Student: The target is an ABC transporter permease from Vibrio parahaemolyticus: MACLTWVPLLLAGSIWWIFSAGIAQNLPIGVVDLSHSQLSRQLVRDLDATSTLAVTRHYQNVAQAQDDLVTSDMYAYVVIPYQFDKAIYRGEQPRVTTFYNSQYILVGRLINSAVVQVQGTLNAKIDVVKTLASGDQTT

The starting design is an antibody Fv, with heavy (HC) and light (LC) chains each numbered sequentially: VH: EVQLVESGGGLVQPGGSLRLSCAASGFTFSDYDIHWVRQAPGKGLEWVAYIDPKLGFTYYADSVKGRFTISADTSKNTAYLQMNSLRAEDTAVYYCARDGSTYYSIHYGLDYWGQGTLVTVSS VL: DIQMTQSPSSLSASVGDRVTITCRASQSIYILLAWYQQKPGKAPKLLIYSASTLQSGVPSRFSGSRSGTDFTLTISSLQPEDFATYYCQQSAIYPLTFGQGTKVEIK

Folding the sequences together gives this model.
């Protein structure tokens, strides 16, 4: 009788404890933005706004990011390619690449999965923008 | 209620330094990129730099790269433009402006501007 | 960098006239163009963003349109308070760049 009463409470408490502990939350990433566009800035905001990722570092080029990855305790960095904005507006699928240290391969795979999800959400937002940009069309 | 107020302008000699401030109110400062745009007397608008106060991303126009540094203090809701190695061609009214884009709104315009602060670089 | 070529550099018109200002981008910026109005001694004011979307509080006589890399600001019936300098600005790629400006004067 007592175990039927407290078992659901312990399960709820355990889920709360796991959720509160922040497992797979705010994983720090670096960003290299080679596009330098309003759309690449939107991607960065979308990455930082997830519960999974936190954008904590930014670099001028890939070499700086790679040096930091090798010499420091950094999990991963994301590279937004040249002309990312033009590729998205042209309906192309630009490759946003995640680089991670092999010491953190499981965390790196989690980060890459989150980046792919964010890019998918951004593509959907841009599809809406494309609809509005067709001129007189309203939604 | 959105307000941007620039300060720190004045007269400075060539090669000198000056720091401009942009005090923001009426919005969540860390959610918006802050831009500096300048206008030389009798001339058009020239974009100078931006900062993301939350993430620290910055970009500079080539004319000021290496000489100007943009920064932000989210605890004071204030952006700064540190101008070093000033030249006569840097003489202008300096405006700060808010980028209207947010996480949920694709706006892509500078929707609120301060009144401007004059910087004069003269011997 | 993207150059924005704005024309004309000035124009004179009477109250009630239809005024058209054009802006050409040196490469594709899609719809990412804004229009600003600036009166002497004042900061610029955003009129239109995303090529054709009217900013809140801007009169409906202002409109924007796009054809490829050519953008147009139209004032359907010029009013005395529209006497100002107008700028286009590309908002696609940093560094952001402005057109040279168009001064609208009343005859």
């Amino acid at each position: 009788m007592a175990c039927l009463t407290w078992v659901p409470l312990l399960l709820a408490g355990s889920i709360w404890w796991i959720f509160s502990a922040g497992i797979a939350q705010n994983l720090p990433i670096g960003v290299v933005d080679l596009s330098h566009s309003q759309l690449s800035r939107q991607l960065v905001r979308d990455l930082d706004a997830t519960s999974t990722l936190a954008v904590t570092r930014h670099y001028q080029n890939v070499a700086q990011a790679q040096d930091d990855l090798v010499t420091s305790d950094m999990y991963a960095y994301v590279v937004i390619p040249y002309q990312f904005d033009k590729a998205i507006y042209r309906g192309e699928q630009p490759r946003v690449t995640t680089f991670y240290n092999s010491q953190y391969i499981l965390v790196g795979r989690l980060i890459n999965s989150a980046v792919v999800q964010v890019q998918g959400t951004l593509n959907a937002k841009i599809d809406v923008v494309k609809t509005l940009a067709s001129g007189d069309q309203t939604t | 209620e959105v307000q941007l107020v620039e300060s720190g302008g004045g007269l400075v000699q060539p090669g000198g330094s000056l720091r401009l401030s942009c005090a923001a109110s009426g919005f969540t400062f860390s959610d918006y990129d802050i831009h500096w745009v300048r206008q030389a007397p009798g001339k058009g608008l020239e974009w100078v730099a931006y900062i993301d106060p939350k993430l620290g991303f910055t970009y500079y126009a080539d004319s000021v790269k290496g000489r100007f540094t943009i920064s932000a203090d989210t605890s004071k809701n204030t952006a700064y433009l540190q101008m070093n190695s000033l030249r006569a061609e840097d003489t202008a009214v300096y405006y700060c402006a808010r980028d209207g884009s947010t996480y949920y709104s694709i706006h892509y315009g500078l929707d609120y501007w301060g009144q401007g602060t004059l910087v004069t670089v003269s011997s | 960098d993207i150059q924005m070529t704005q024309s004309p550099s000035s124009l004179s018109a009477s109250v009630g006239d239809r005024v058209t200002i054009t802006c050409r981008a040196s490469q594709s910026i899609y719809i990412l163009l804004a229009w600003y109005q600036q009166k002497p001694g004042k900061a610029p004011k955003l009129l239109i963003y995303s090529a054709s979307t009217l900013q809140s509080g801007v009169p409906s006589r202002f409109s924007g349109s796009r054809s490829g890399t050519d953008f147009t600001l139209t004032i359907s019936s010029l009013q005395p308070e529209d006497f100002a300098t107008y700028y286009c600005q590309q908002s696609a790629i940093y560094p952001l760049t402005f057109g040279q400006g168009t001064k609208v004067e009343i005859k």

How does it sit?

Tutor: It covers a largely helical surface. HC D33 forms salt bridges with target R41 and R45, HC D52 with R41, and HC K54 with target D48. The HC CDR3 loop reaches target Q38, D46 and A49, while LC Y30 lies against target Y89. All structures and outcomes here are predicted, not measured.

Student: What happens with HC Y50->W and HC K54->R together?

Tutor: The mutant ranks far lower. Tryptophan still rests against target R41 but loses tyrosine's hydrogen bond, and arginine only grazes target D48, where lysine made a salt bridge. Either loss could be responsible.

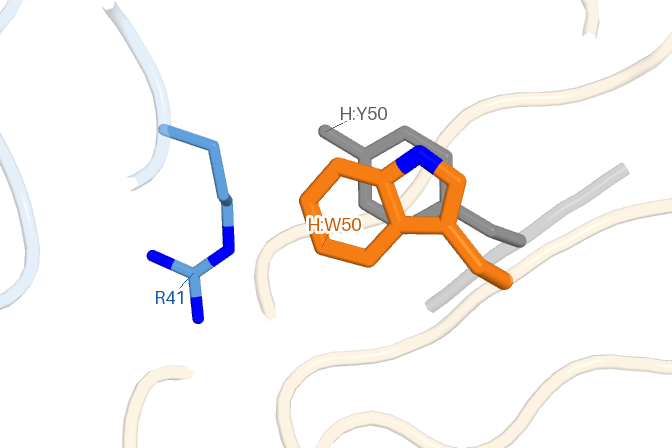
HC Y50->W beside target R41, with the old side chain gray, the new one orange and the target blue. Only one of the repeated predictions is pictured each time, with dashes for its possible hydrogen bonds; the text goes by what most predictions agree on, which may be fewer bonds.

Student: And HC D52->N with LC Y30->M?

Tutor: The modelled interaction gets much weaker, with no reliable placement. The pair removes the charge that engaged target R41 and the ring that met target Y89, so their effects cannot be separated.

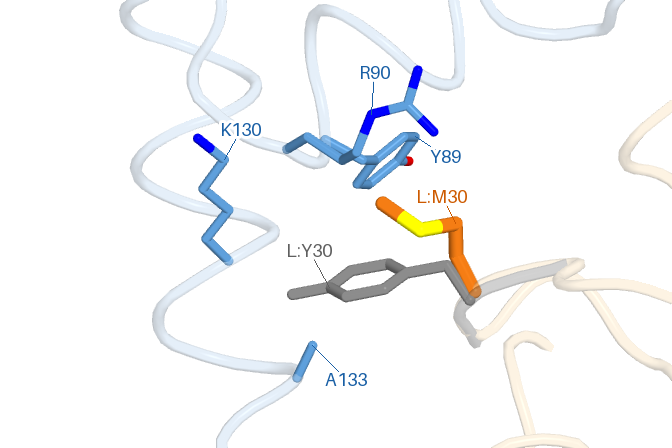
LC Y30->M overlaid on the earlier pose, near target Y89, R90, K130 and A133.

Student: What about LC Y30->R alone?

Tutor: It ranks far lower, and its position on the target is uncertain. A flexible, charged side chain probably cannot replace the aromatic contact with target Y89.

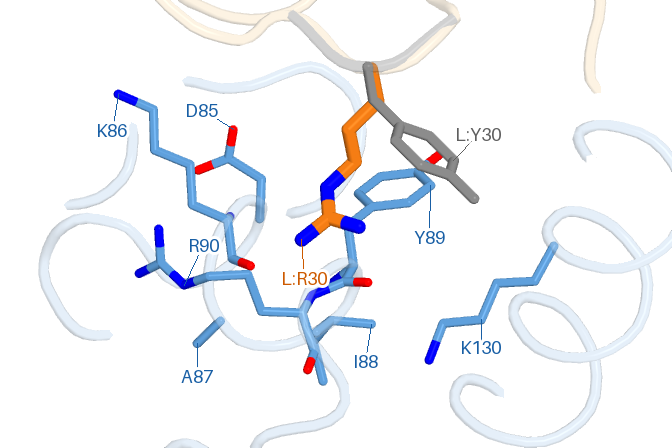
LC Y30->R overlaid on the earlier pose, near target D85, K86, Y89 and R90.

Student: How does HC D33->N fare?

Tutor: It is expected to be a much weaker binder, with no dependable pose. Asparagine keeps aspartate's size but cannot form salt bridges with target R41 and R45, which suggests the charge matters.

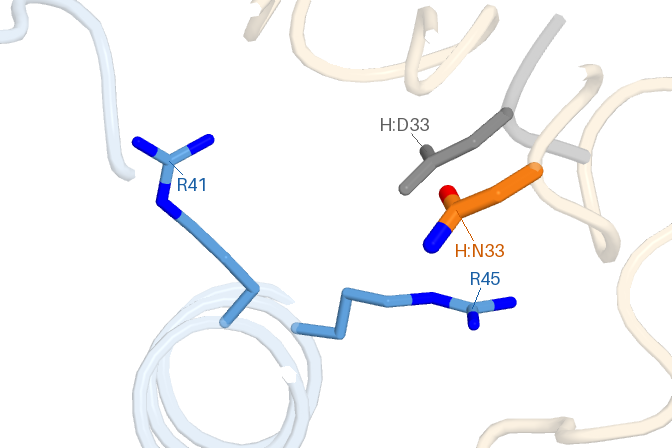
HC D33->N with target R41 and R45.

Student: Suppose we combine HC Y32->D and LC I31->F?

Tutor: That ranks far lower and cannot be placed reliably. HC Y32 has no persistent target contact, while LC I31 rests against target A133. Phenylalanine might crowd that spot, or aspartate might disturb the HC loop.

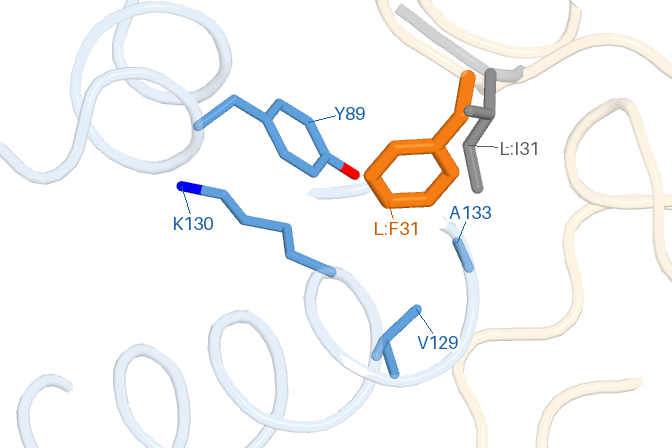
LC I31->F near target Y89, V129, K130 and A133.

Student: What does LC L32->F do?

Tutor: The modelled interaction gets weaker. Phenylalanine meets target Y89 as leucine does, and HC I106 even gains contact with target I126, so the contacts leave the drop unexplained.

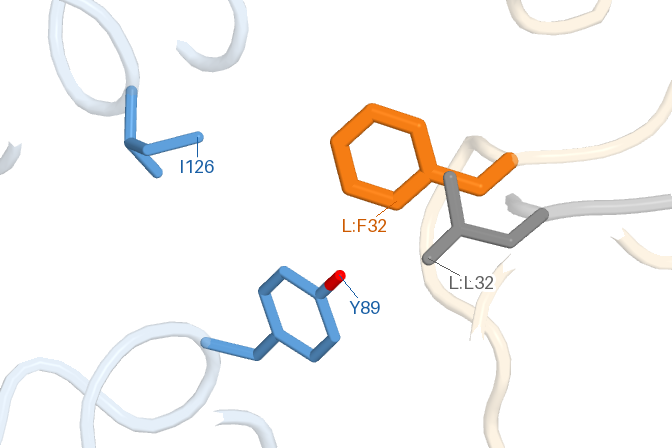
LC L32->F with target Y89 and I126.

Student: And HC D33->Y?

Tutor: The mutant ranks far lower, without a trustworthy pose. Tyrosine adds bulk and, like asparagine, offers no negative charge to target R41 and R45.

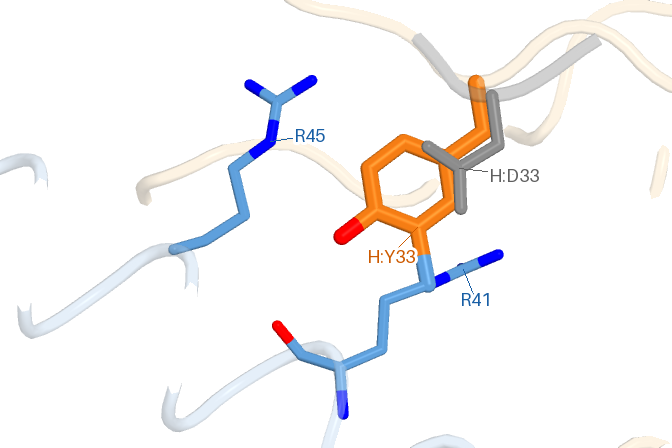
HC D33->Y with target R41 and R45.

Student: How about HC Y108->H, in CDR3?

Tutor: It ranks higher and becomes the working design. Tyrosine leans on target Q38, whereas histidine makes no lasting target contact, and HC S101 now hydrogen-bonds to Q38. The smaller ring may let that glutamine find a polar partner.

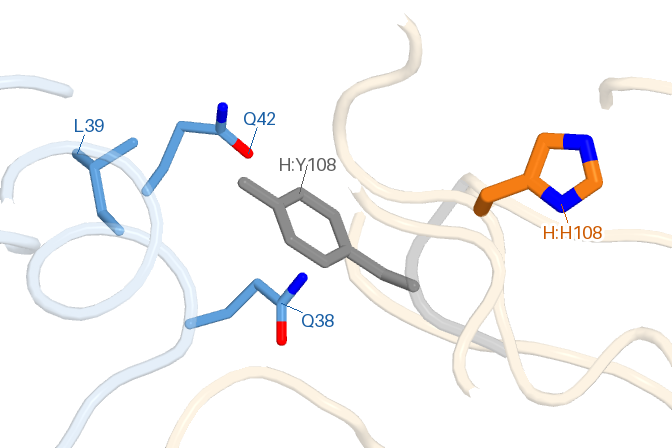
HC Y108->H near target Q38, L39 and Q42.

Student: What follows from HC Y103->I?

Tutor: We expect a much weaker binder, and its placement is unclear. Tyrosine lies against target D46 and A49, with a backbone hydrogen bond to target K125. The shorter, branched isoleucine probably cannot cover the same surface.

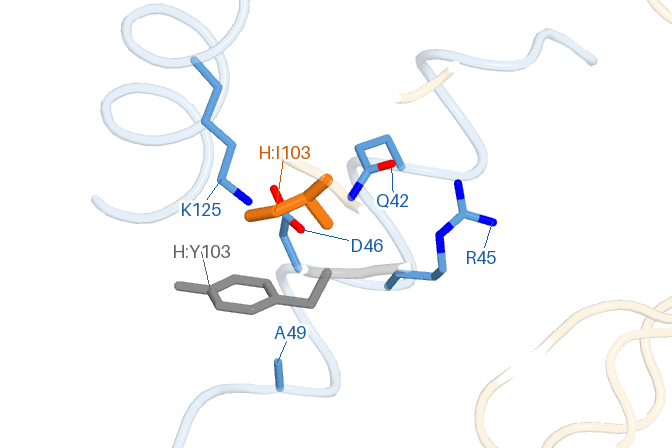
HC Y103->I overlaid on the earlier pose, near target D46, A49 and K125.

Student: And HC Y50->V?

Tutor: It ranks far lower. Valine loses both the hydrogen bond and the ring contact with target R41. Nearby, HC G56 loses its backbone bond to target H58, and HC F57 parts from target V31 and V44. Tyrosine seems to steady the whole CDR2 loop.

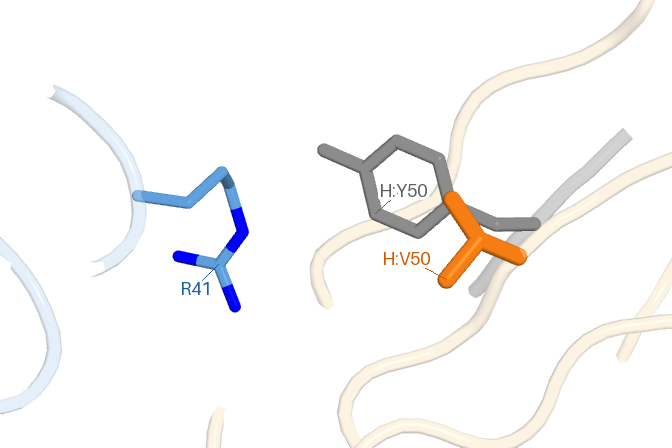
HC Y50->V with target R41.

Student: What about HC K54->Q?

Tutor: The modelled interaction gets much weaker, and no convincing pose emerges. Neutral glutamine cannot keep the salt bridge to target D48. The earlier arginine also failed to form it, so lysine's shape may matter alongside its charge.

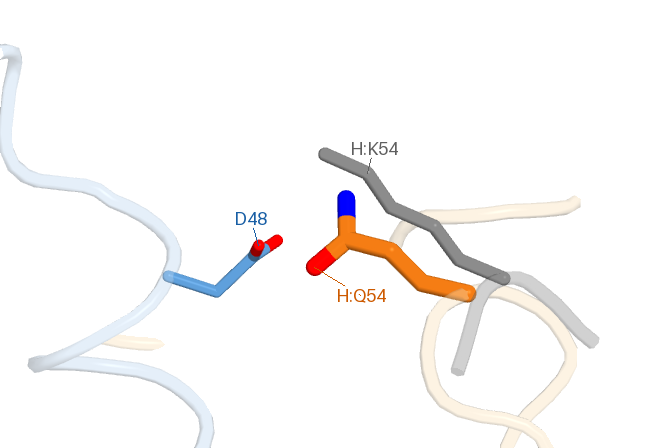
HC K54->Q overlaid on the earlier pose, with target D48.

Student: And next door, HC L55->W?

Tutor: That ranks lower. Like leucine, tryptophan touches target D48, and it adds hydrogen bonds to D48 and the target V55 backbone. However, HC Y50 loses its bond to target R41, and the backbone bonds to target H58 disappear. The large ring may gain its contacts by displacing its neighbors.

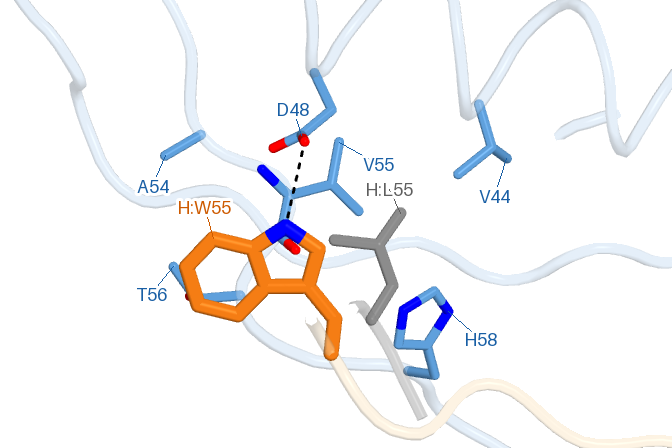
HC L55->W near target V44, D48, V55, T56 and H58.

Student: How do LC L32->A and LC S91->N do together?

Tutor: This mutant is expected to be a stronger binder, and both substitutions enter the working design. By now leucine only brushes target Q38 and Y89, and alanine has no stable contact. Asparagine skims Q38 just as serine does. The gains lie elsewhere: HC D52 and the HC D31 backbone engage target R45, and HC I106 meets target K125. The Fv may settle differently, though neither substitution can be credited alone.

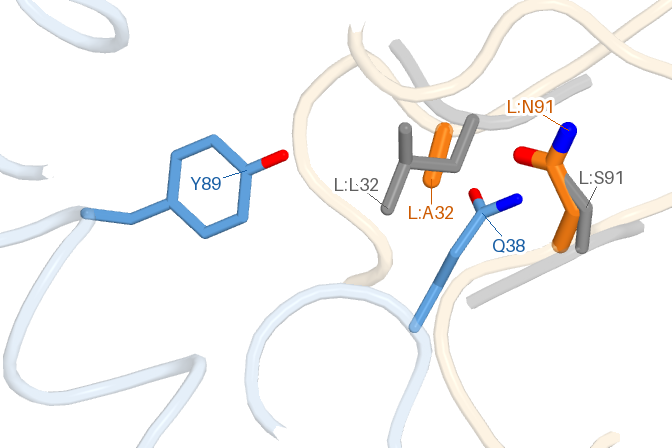
LC S91->N and LC L32->A with target Q38 and Y89.

Student: What about HC L55->F with HC I106->V?

Tutor: It ranks about the same, so the working design stays. Phenylalanine keeps leucine's contacts with target D48, V55 and H58 and adds target V44. Valine keeps target Q42 and I126 but loses K125. These effects may cancel, or both may be minor.

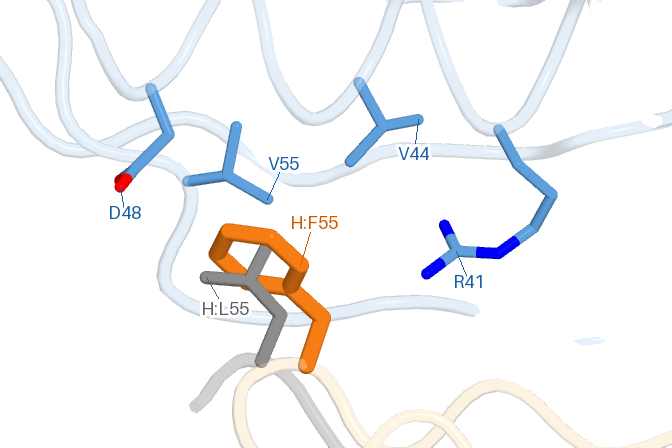
HC L55->F near target R41, V44, D48 and V55.

Student: And HC D33->G?

Tutor: The modelled interaction gets far weaker, leaving the pose uncertain. Glycine offers no side chain to target R41 and R45. Similar, larger and smaller replacements all fare badly, which points to their shared loss of charge.

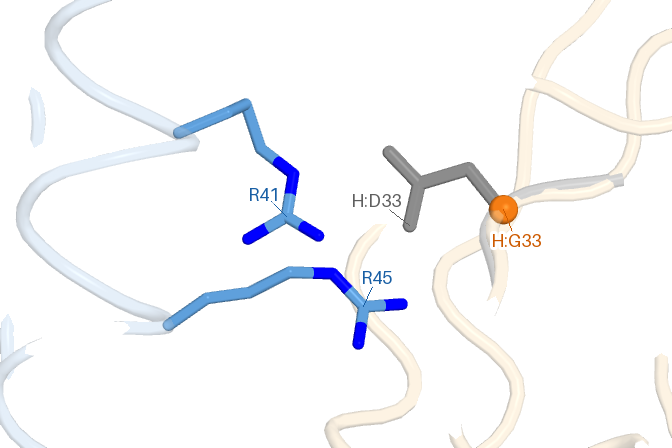
HC D33->G overlaid on the earlier pose, with target R41 and R45.

Student: What happens with HC Y50->N and HC F57->K?

Tutor: The pair ranks far lower and has no reliable placement. It removes the tyrosine bonded to target R41 and the phenylalanine nestled among target V31, R41, V44 and H58. Lysine seems ill suited to valines and a nearby arginine, but either substitution could explain the drop.

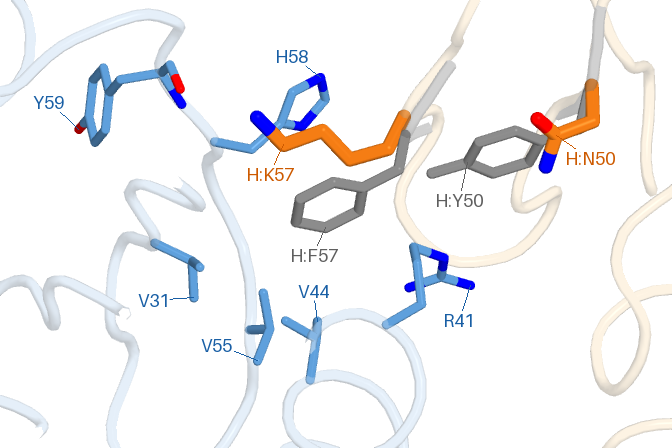
HC F57->K and HC Y50->N overlaid on the earlier pose, near target V31, R41, V44 and H58.

Student: And HC H107->F?

Tutor: It ranks higher and becomes the working design. Histidine touches target Q38 and hydrogen-bonds to target Y89. Phenylalanine gives up that bond but contacts both Q38 and target L39, a plausible hydrophobic match. LC Y30 gains a hydrogen bond to target D85, and the HC S101 backbone bonds to target R45, replacing the links from HC D31 and D52.

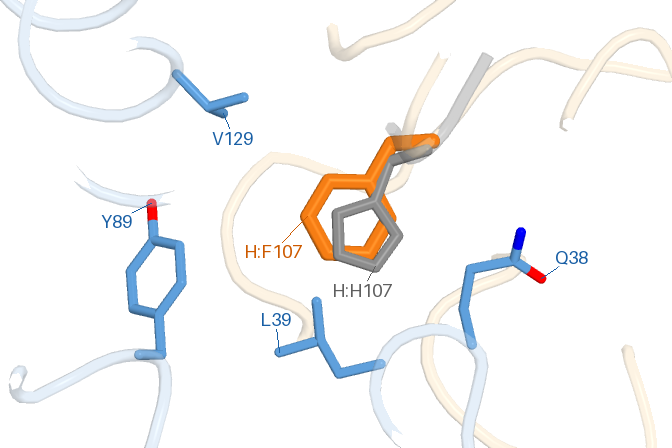
HC H107->F near target Q38, L39, Y89 and V129.

Student: Which design is best overall?

Tutor: The one carrying HC H107->F, HC Y108->H, LC L32->A and LC S91->N. It ranks far higher than the start, and its interface is predicted with confidence: VH: EVQLVESGGGLVQPGGSLRLSCAASGFTFSDYDIHWVRQAPGKGLEWVAYIDPKLGFTYYADSVKGRFTISADTSKNTAYLQMNSLRAEDTAVYYCARDGSTYYSIFHGLDYWGQGTLVTVSS VL: DIQMTQSPSSLSASVGDRVTITCRASQSIYIALAWYQQKPGKAPKLLIYSASTLQSGVPSRFSGSRSGTDFTLTISSLQPEDFATYYCQQNAIYPLTFGQGTKVEIK

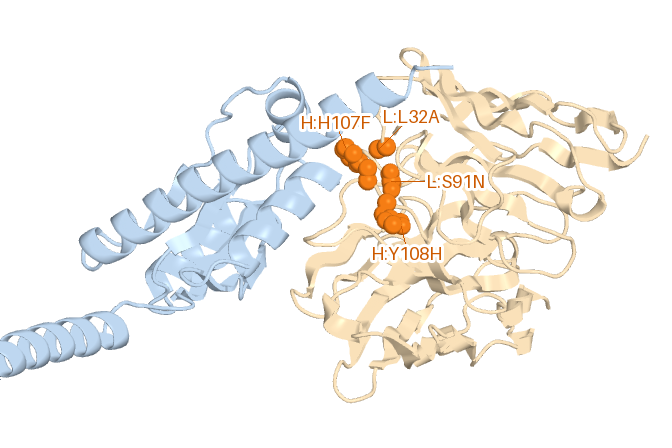
The final complex, with the target pale blue, the binder pale orange and side chains that differ from the start as orange spheres.

Student: So what does this target want from a binder?

Tutor: The predictions favor complementary charges: aspartate at HC 33 for target R41 and R45, probably aspartate at HC 52, and lysine at HC 54 for target D48. They favor tyrosine at HC 50 against R41, at HC 103 over target D46 and A49, and at LC 30 beside target D85 and Y89. Phenylalanine suits HC 107 by target Q38 and L39, and apparently HC 57 by target V31 and V44.

Around Q38, they prefer histidine to tyrosine at HC 108, and alanine at LC 32 together with asparagine at LC 91. They argue against neutralizing the salt bridges, removing the anchoring rings, or placing tryptophan at HC 55 or phenylalanine at LC 32, where extra contacts come with weaker predicted binding.